Target: DnaK suppressor protein (partial length)-like, from Desulfuromonas

Target sequence: MNKSQRQRIKRRIEAQLTCFERQARQGQLSRGDLLRSFRLRSALARVDSESFGRCLRCEQPLNFDLLQNHPERMICGECLNRS

Starting binder sequence: NKEREKHAEKIRKLFEKFVEEFQKLKDKMDPNLFKVSEDFLKKLKDMGYDDVEVVVEFLKDLLDMLTKENIKKLEKLENKIEKELEKIKEIDAQ

Predicted complex (target, then binder):
Amino acid sequence: MNKSQRQRIKRRIEAQLTCFERQARQGQLSRGDLLRSFRLRSALARVDSESFGRCLRCEQPLNFDLLQNHPERMICGECLNRS
Amino acid sequence: NKEREKHAEKIRKLFEKFVEEFQKLKDKMDPNLFKVSEDFLKKLKDMGYDDVEVVVEFLKDLLDMLTKENIKKLEKLENKIEKELEKIKEIDAQ
Repeated sequence: MNKSQRQRIKRRIEAQLTCFERQARQGQLSRGDLLRSFRLRSALARVDSESFGRCLRCEQPLNFDLLQNHPERMICGECLNRS
Repeated sequence: NKEREKHAEKIRKLFEKFVEEFQKLKDKMDPNLFKVSEDFLKKLKDMGYDDVEVVVEFLKDLLDMLTKENIKKLEKLENKIEKELEKIKEIDAQ
């Protein structure tokens, strides 16, 4: 993943976290939103690292279009479907 | 309710032990990832452990991010927490 792609994803993560911060101040954050917030903060913490954009289970690259729309994703679809 | 409170107290104690063991990993993981994880552990403590799915999914995500180190003690604690949470879920379904 190149530097430009990384920055686009980073900005999308930051925008979503800003939205969650506003919701939290208004007392509107559900428990499911908290888990998603954790996943987004973890992705932000990793976005500049070598491991970002790879599945935590199988280490295969995650699709860039997937990361643009779901930057919180850390596990690929195949590993999520595995029993 | 006494049965439920018994399991809730066990979960609190197990979670405290989990946090203690997690703190020992501070120098063994990415500092930013450690801080995010620590902040969320504190948030779960404050809001209570009643949402079994949120707590279990968070702990499993955390363990997945720690795969390179000696995490067996944390894995054992997570398993115990999950078992106690499942018992509360069964009581609440009655």

Everything said here about structure, contacts and binding comes from computed predictions, and none of it has been measured.

## Design 1: D64L

The edit D64L replaced an acidic residue on the binder's third helix. In the starting design, Asp64 formed a salt bridge with the target's Arg57. With leucine there, the design ranked better than the start, and D64L was carried forward into the working design. Leu64 packed against the target's Arg57 and Ile75 in the model. Gaining nonpolar contact probably outweighed losing the charge pair, since Ile75 offers an acid nothing to pair with.

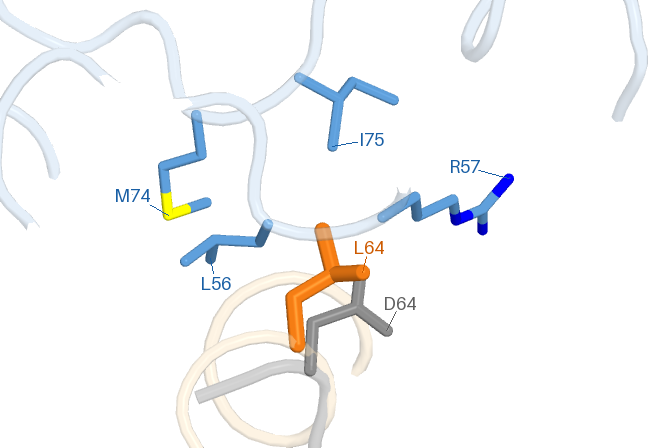
Close-up of D64L with the target's Leu56, Arg57, Met74 and Ile75; the old side chain is gray, the new one orange and the target's residues blue. Dashes in these pictures mark polar contacts in a single prediction; some don't hold up in repeat predictions, and the text doesn't count them.

## Design 2: D30V + F40L

Two edits were made together. Asp30, in the loop before helix 2, made only slight contact with the target's Ala45. Phe40, on helix 2, packed against the target's Leu34 and Phe38. The combined design ranked far worse, and the working design was kept. Neither new residue could be placed reliably against the target, so there are no contacts to interpret. Leucine lacks phenylalanine's aromatic ring, which may matter beside Phe38, but this pairing cannot show which edit did the harm.

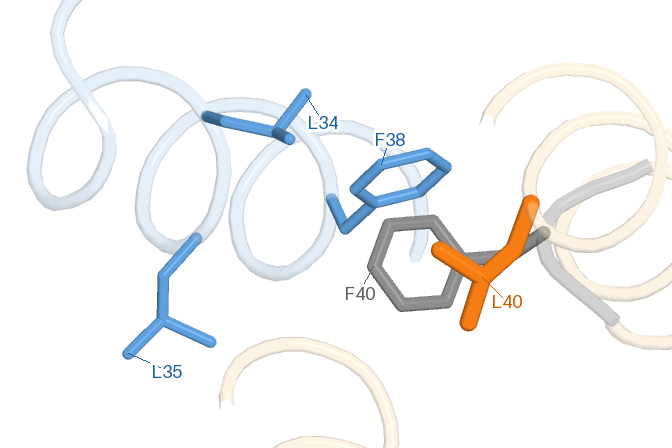
Close-up of F40L with the target's Leu34, Leu35 and Phe38.

## Design 3: S37V + A93S

Ser37, on helix 2, lay at the edge of the target's Phe38 and made little of it. Ala93, near the end of helix 4, had no lasting contact with the target. With S37V and A93S together, predicted affinity rose by a large margin, and both edits entered the working design. Val37 now packed against Phe38, while Ser93 still touched nothing on the target. Nearby, the binder's Leu33 packed on Arg46 and its Val36 on Ser42. A nonpolar side chain beside Phe38 is the likelier source of the gain, although the two edits were never separated.

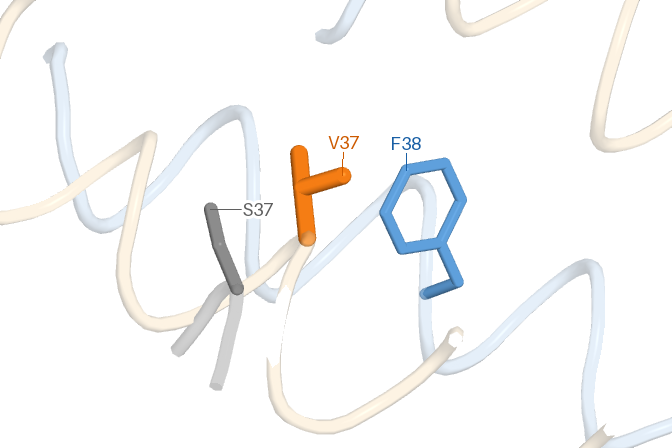
Close-up of S37V with the target's Phe38.

## Design 4: D51L

Asp51 sits in the loop between helices 2 and 3. In the working design it had no lasting contact with the target, although Arg31 was nearby. Replacing it with leucine made the design rank worse, and the edit was dropped. Leu51 did pack on Arg31, but the salt bridge between the binder's Glu57 and the target's Arg39 was lost. A plausible reason is that a nonpolar residue gives up a negative charge close to a positive one.

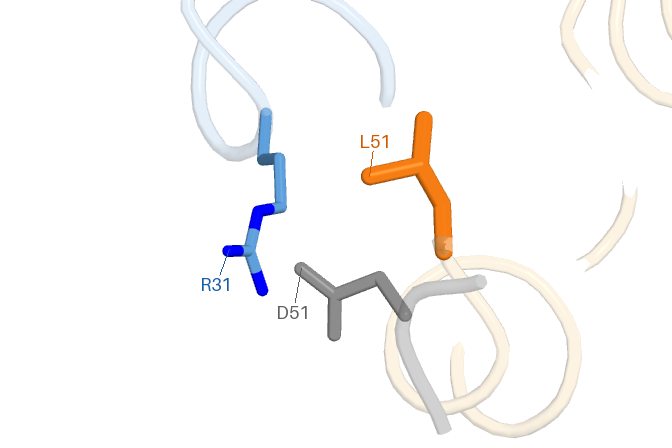
Close-up of D51L with the target's Arg31.

## Design 5: M47Q

Met47, toward the end of helix 2, packed against the target's Leu34. The edit M47Q put a polar amide in place of its nonpolar side chain. Predicted binding was reduced, and methionine was retained. Gln47 made only marginal contact with Leu34, as might be expected when a polar group replaces a nonpolar one beside leucine.

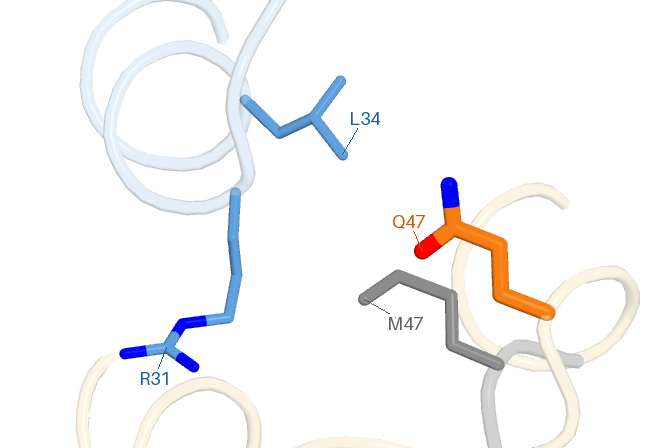
Close-up of M47Q with the target's Arg31 and Leu34.

## Design 6: L33E

Leu33, near the start of helix 2, packed against three target residues: Ser42, Arg46 and Met74. The edit L33E introduced a negative charge there. The design ranked far worse, and the working design stood. Glu33 kept its contact with Arg46 but lost those with Ser42 and Met74, and the Glu57–Arg39 salt bridge also disappeared. Opposite charge near Arg46 evidently did not make up for the lost nonpolar contact in the prediction.

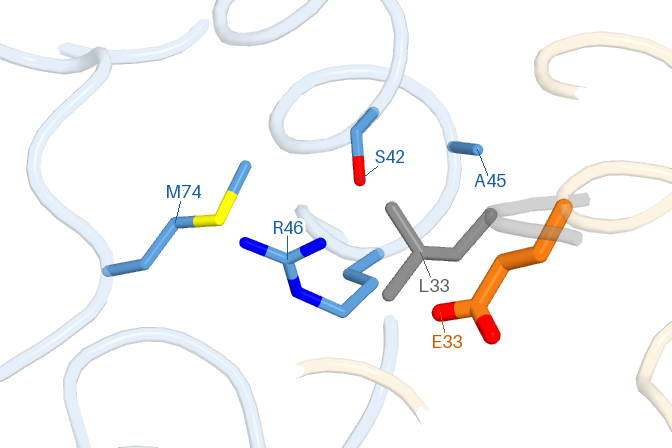
Close-up of L33E with the target's Ser42, Ala45, Arg46 and Met74.

## Design 7: L63V + L64F

These edits changed neighboring residues on helix 3. Leu63 only grazed the target's Arg57, while Leu64 packed against Leu80. Together, L63V and L64F caused a large fall in predicted affinity, and neither was kept. Val63 had no lasting target contact. Phe64 left Leu80 and packed instead on Leu56, Arg57 and Ile75. The larger aromatic side chain may fit poorly, but the effect cannot be divided between the two edits.

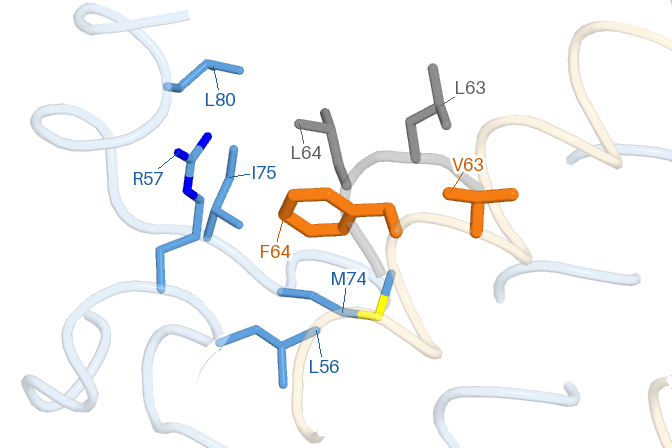
Close-up of L63V and L64F with the target's Leu56, Arg57, Met74, Ile75 and Leu80.

## Design 8: F40L

Here F40L was made alone in the working design, where Phe40 packed on the target's Leu34 and Phe38. The design ranked far worse, and phenylalanine stayed. Once more, the new leucine had no reliably predicted placement. F40L is therefore enough to bring a large loss without D30V, whose own effect remains unknown. Loss of the aromatic ring next to Phe38 is a reasonable explanation.

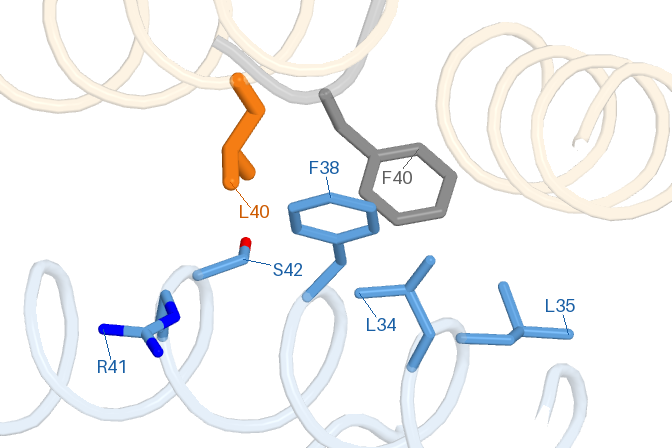
Close-up of F40L in the working design with the target's Leu34, Leu35, Phe38, Arg41 and Ser42.

## Design 9: T67P

Thr67, in the loop between helices 3 and 4, packed against the target's Leu56. T67P left predicted binding essentially unchanged, and the working design was not replaced. Pro67 had no lasting target contact, but the binder's Leu64 now packed on Leu56 and Arg57, while Val36 no longer packed on Ser42. The contact gained by Leu64 may have offset the one lost at position 67.

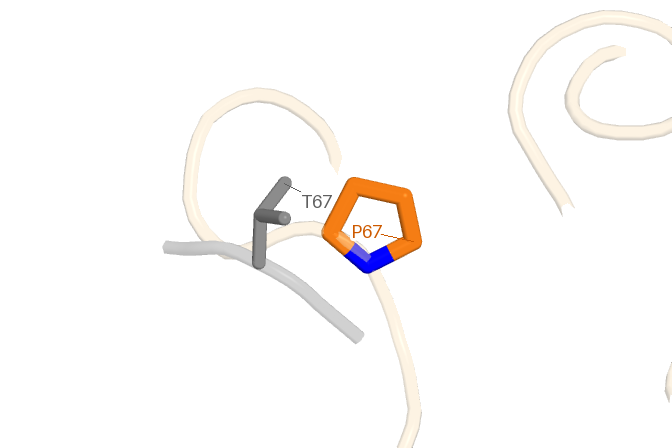
Close-up of T67P, with the old binder laid onto the new pose and no target residue close enough to be drawn.

## Design 10: E53D

Glu53, at the start of helix 3, had no lasting contact with the target. The edit E53D kept its negative charge but shortened the side chain. Predicted affinity rose, and Asp53 joined the working design. The new residue came only marginally into contact with the target's Arg31. Opposite charges could favor that approach, but so slight a contact does not fully explain the improvement.

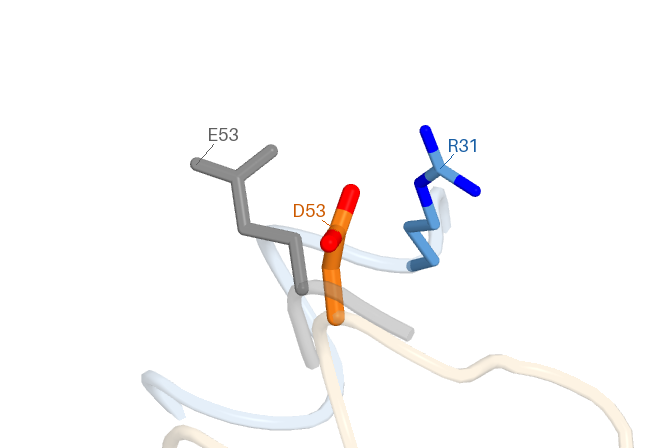
Close-up of E53D with the target's Arg31.

## Design 11: D51L

The edit D51L was made again, now in a working design that contained Asp53. In this setting Asp51 both packed on the target's Arg31 and formed a salt bridge with it. The design ranked far worse, and aspartate was retained. Leu51 still packed on Arg31 but could not pair with its charge, and the Glu57–Arg39 salt bridge was lost as well. Loss of the negative charge is the simplest likely cause.

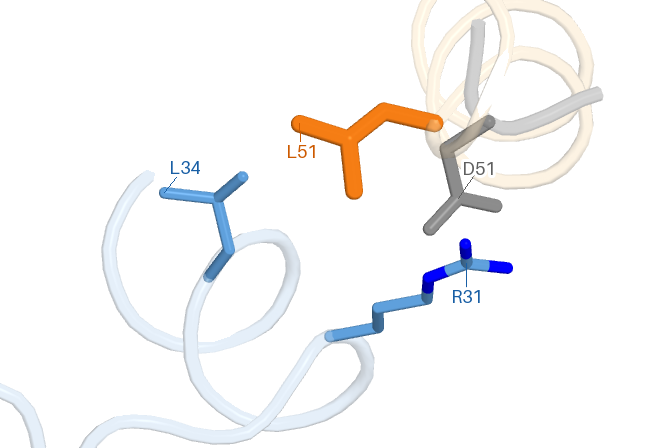
Close-up of D51L in the design containing Asp53, with the target's Arg31 and Leu34.

## Design 12: L33V

Leu33 again packed on the target's Ser42, Arg46 and Met74. The edit L33V kept the side chain nonpolar but made it smaller. Predicted affinity dropped sharply, and leucine stayed. Val33 reached only Arg46. Elsewhere, the Asp51–Arg31 salt bridge and the packing of the binder's Lys68 on Arg57 were lost. Valine is probably too small to fill leucine's place.

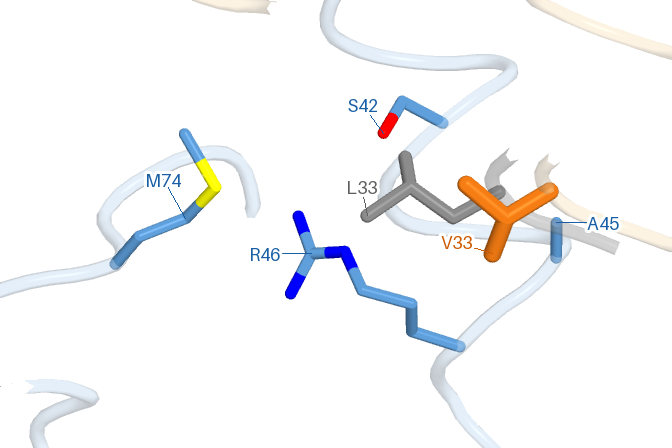
Close-up of L33V with the target's Ser42, Ala45, Arg46 and Met74.

## Design 13: F40A

Phe40 packed on the target's Leu34 and Phe38; F40A cut it back to a single methyl group. The result ranked far worse, and the edit was not carried forward. Ala40 still touched Phe38 but no longer Leu34. Neighboring contacts shifted too: Leu33 lost Arg46 and Met74, and the binder's Lys43 came close to the target's Arg41, which carries the same charge. The loss of nonpolar, aromatic bulk likely lies behind the result.

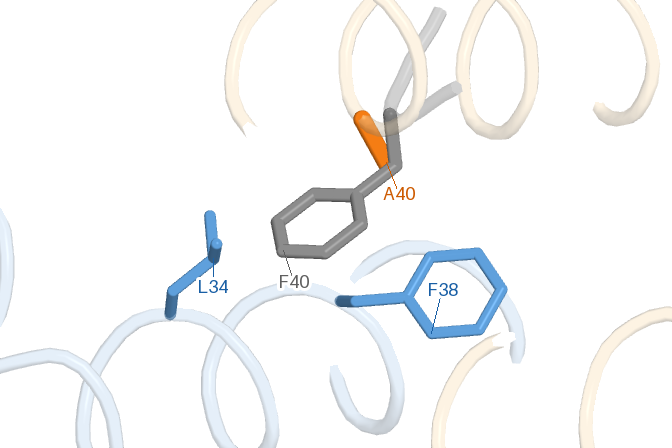
Close-up of F40A with the target's Leu34 and Phe38.

## Design 14: D51E

Asp51 packed on the target's Arg31 and paired with its charge. The edit D51E preserved the acid on a longer side chain. Even so, the design ranked far worse, and aspartate remained. Glu51 kept both the packing and the salt bridge, while several contacts changed elsewhere, including loss of the hydrogen bond from Leu66's backbone to Arg57. The extra length may be unwelcome, but the local contacts do not explain so large a drop.

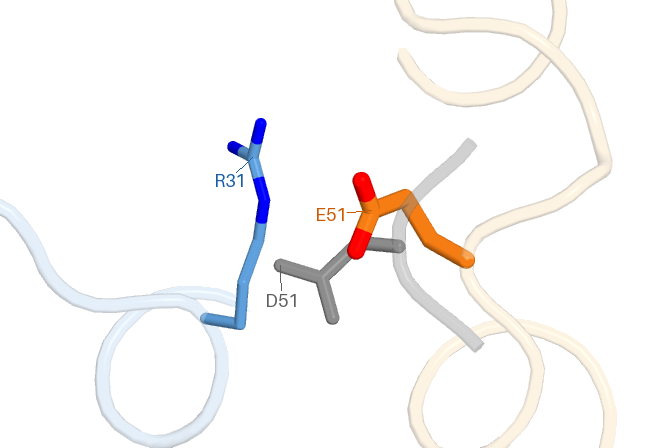
Close-up of D51E with the target's Arg31.

## Design 15: F40Y

The edit F40Y kept the aromatic ring that packed on the target's Leu34 and Phe38 and added a hydroxyl group. Predicted binding was strongly reduced, and phenylalanine was kept. Yet Tyr40 touched more of the target: Leu34, Ser37, Phe38 and Arg41, with a hydrogen bond to Ser37. Meanwhile Leu33 lost Met74 and Val36 lost Ser42. The added polar group may carry a cost in this largely nonpolar spot that the new contacts do not repay.

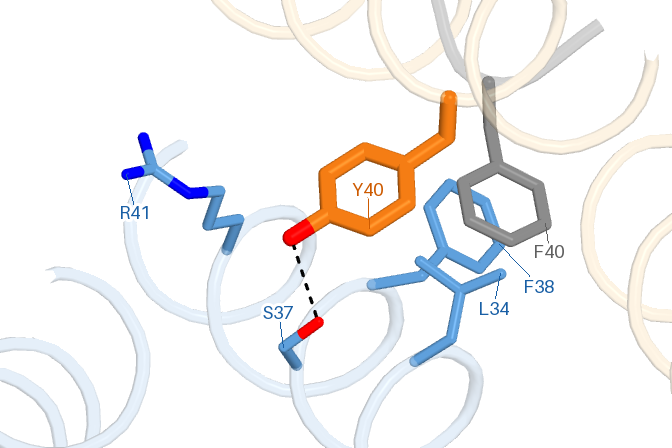
Close-up of F40Y with the target's Leu34, Ser37, Phe38 and Arg41.

## Design 16: K43R

Lys43, on helix 2, packed on the target's Leu34. K43R kept the positive charge on a bulkier side chain. The design ranked worse, and lysine was retained. Arg43 also packed on Leu34, so its own contact offers no explanation. Changes appeared elsewhere: Leu33 exchanged Met74 for Ala45, and Leu64 lost Leu80. Whether arginine's size caused them is unclear.

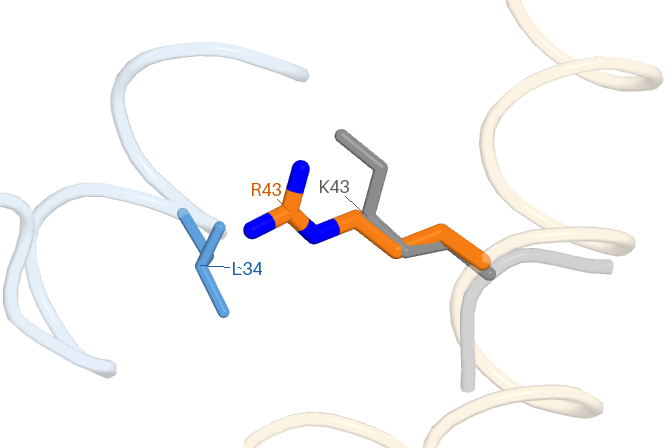
Close-up of K43R with the target's Leu34.

## Design 17: T67Y

Thr67 packed on the target's Leu56. The edit T67Y placed a large aromatic residue in this loop. Predicted affinity fell, and threonine stayed. Tyr67 made less of Leu56 than threonine had, though Leu64 now packed there. Arg31 paired with the binder's Asp50 instead of Asp51, and Leu33 lost Met74. Tyrosine's bulk may be hard to accommodate.

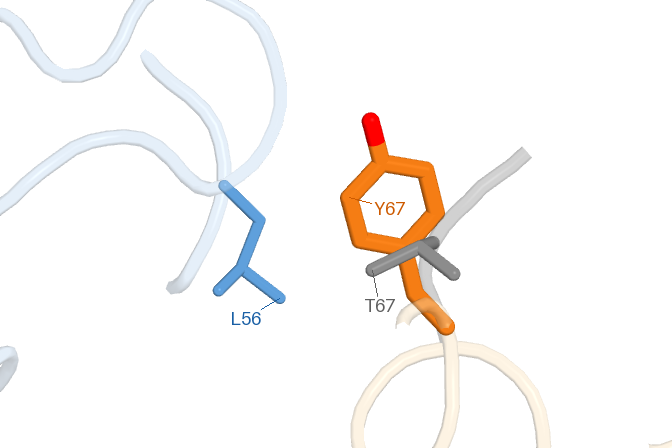
Close-up of T67Y with the target's Leu56.

## Design 18: D61L

Asp61, on helix 3, formed a salt bridge with the target's Arg39. D61L replaced the charge with a nonpolar side chain. The design ranked far worse, and aspartate was kept. Leu61 packed on Phe38 and Arg39, but the salt bridge was gone, and Leu33 and Leu64 lost their contacts with Met74 and Leu80. The new packing probably did not compensate for leaving Arg39 without this partner.

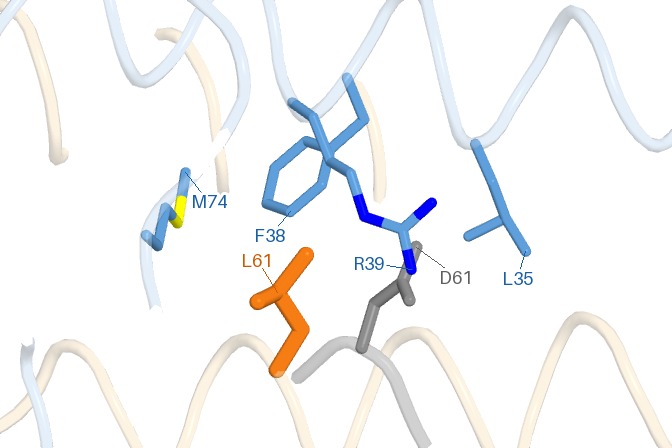
Close-up of D61L with the target's Leu35, Phe38, Arg39 and Met74.

## Design 19: M65Y

Met65, near the end of helix 3, packed on the target's Phe38 and Met74. The edit M65Y substituted a larger, aromatic and partly polar side chain. Predicted affinity fell steeply, and methionine remained. Tyr65 held on to Met74 but exchanged Phe38 for Leu56; Leu33 also lost Met74, and Leu64 lost Leu80. Tyrosine's size or its hydroxyl group may suit this nonpolar site poorly.

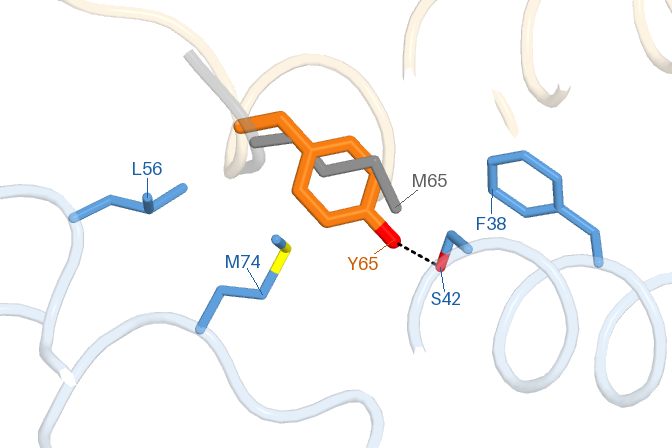
Close-up of M65Y with the target's Phe38, Ser42, Leu56 and Met74.

## Overall best design

The overall best was the working design reached with E53D. It combines S37V, E53D, D64L and A93S, and it ranked far better than the start.

Final binder sequence: NKEREKHAEKIRKLFEKFVEEFQKLKDKMDPNLFKVVEDFLKKLKDMGYDDVDVVVEFLKDLLLMLTKENIKKLEKLENKIEKELEKIKEIDSQ

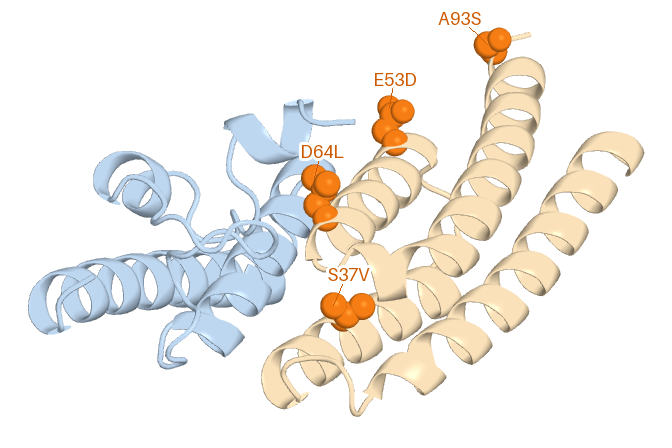
The whole final complex, with the target pale blue, the binder pale orange and the side chains that differ from the start shown as orange spheres.

## What this target wants from a binder

The predictions favor a nonpolar helix 2 against the target's Leu34, Phe38, Ser42 and Met74. Position 40 calls for phenylalanine: leucine, alanine and tyrosine all ranked far worse. Position 33 favors leucine over smaller valine or charged glutamate, and position 47 favors methionine over glutamine. Valine at 37 appears helpful beside Phe38, though it was tested only together with A93S.

On helix 3, leucine at 64 was preferred to aspartate, and methionine at 65 to tyrosine. Phenylalanine at 64 is doubtful, having been tried only with L63V.

Around this nonpolar core, the target's arginines favor well-placed acids. Aspartate at 51 faces Arg31, and both leucine and the longer glutamate ranked worse there. Aspartate at 61 pairs with Arg39, as does Glu57, which was never varied. Aspartate at 53 was favored over glutamate for reasons the contacts leave mostly open. Acids do not help everywhere, however: at positions 33 and 64, leucine was preferred.

The predictions advise against trimming or adding polarity to the nonpolar contacts, removing the acids that face Arg31 and Arg39, and placing tyrosine at 67, where proline was tolerated. Lysine at 43 is best left alone, since even arginine ranked worse. New contacts are not proof of a better design: F40Y gained several and still ranked far worse.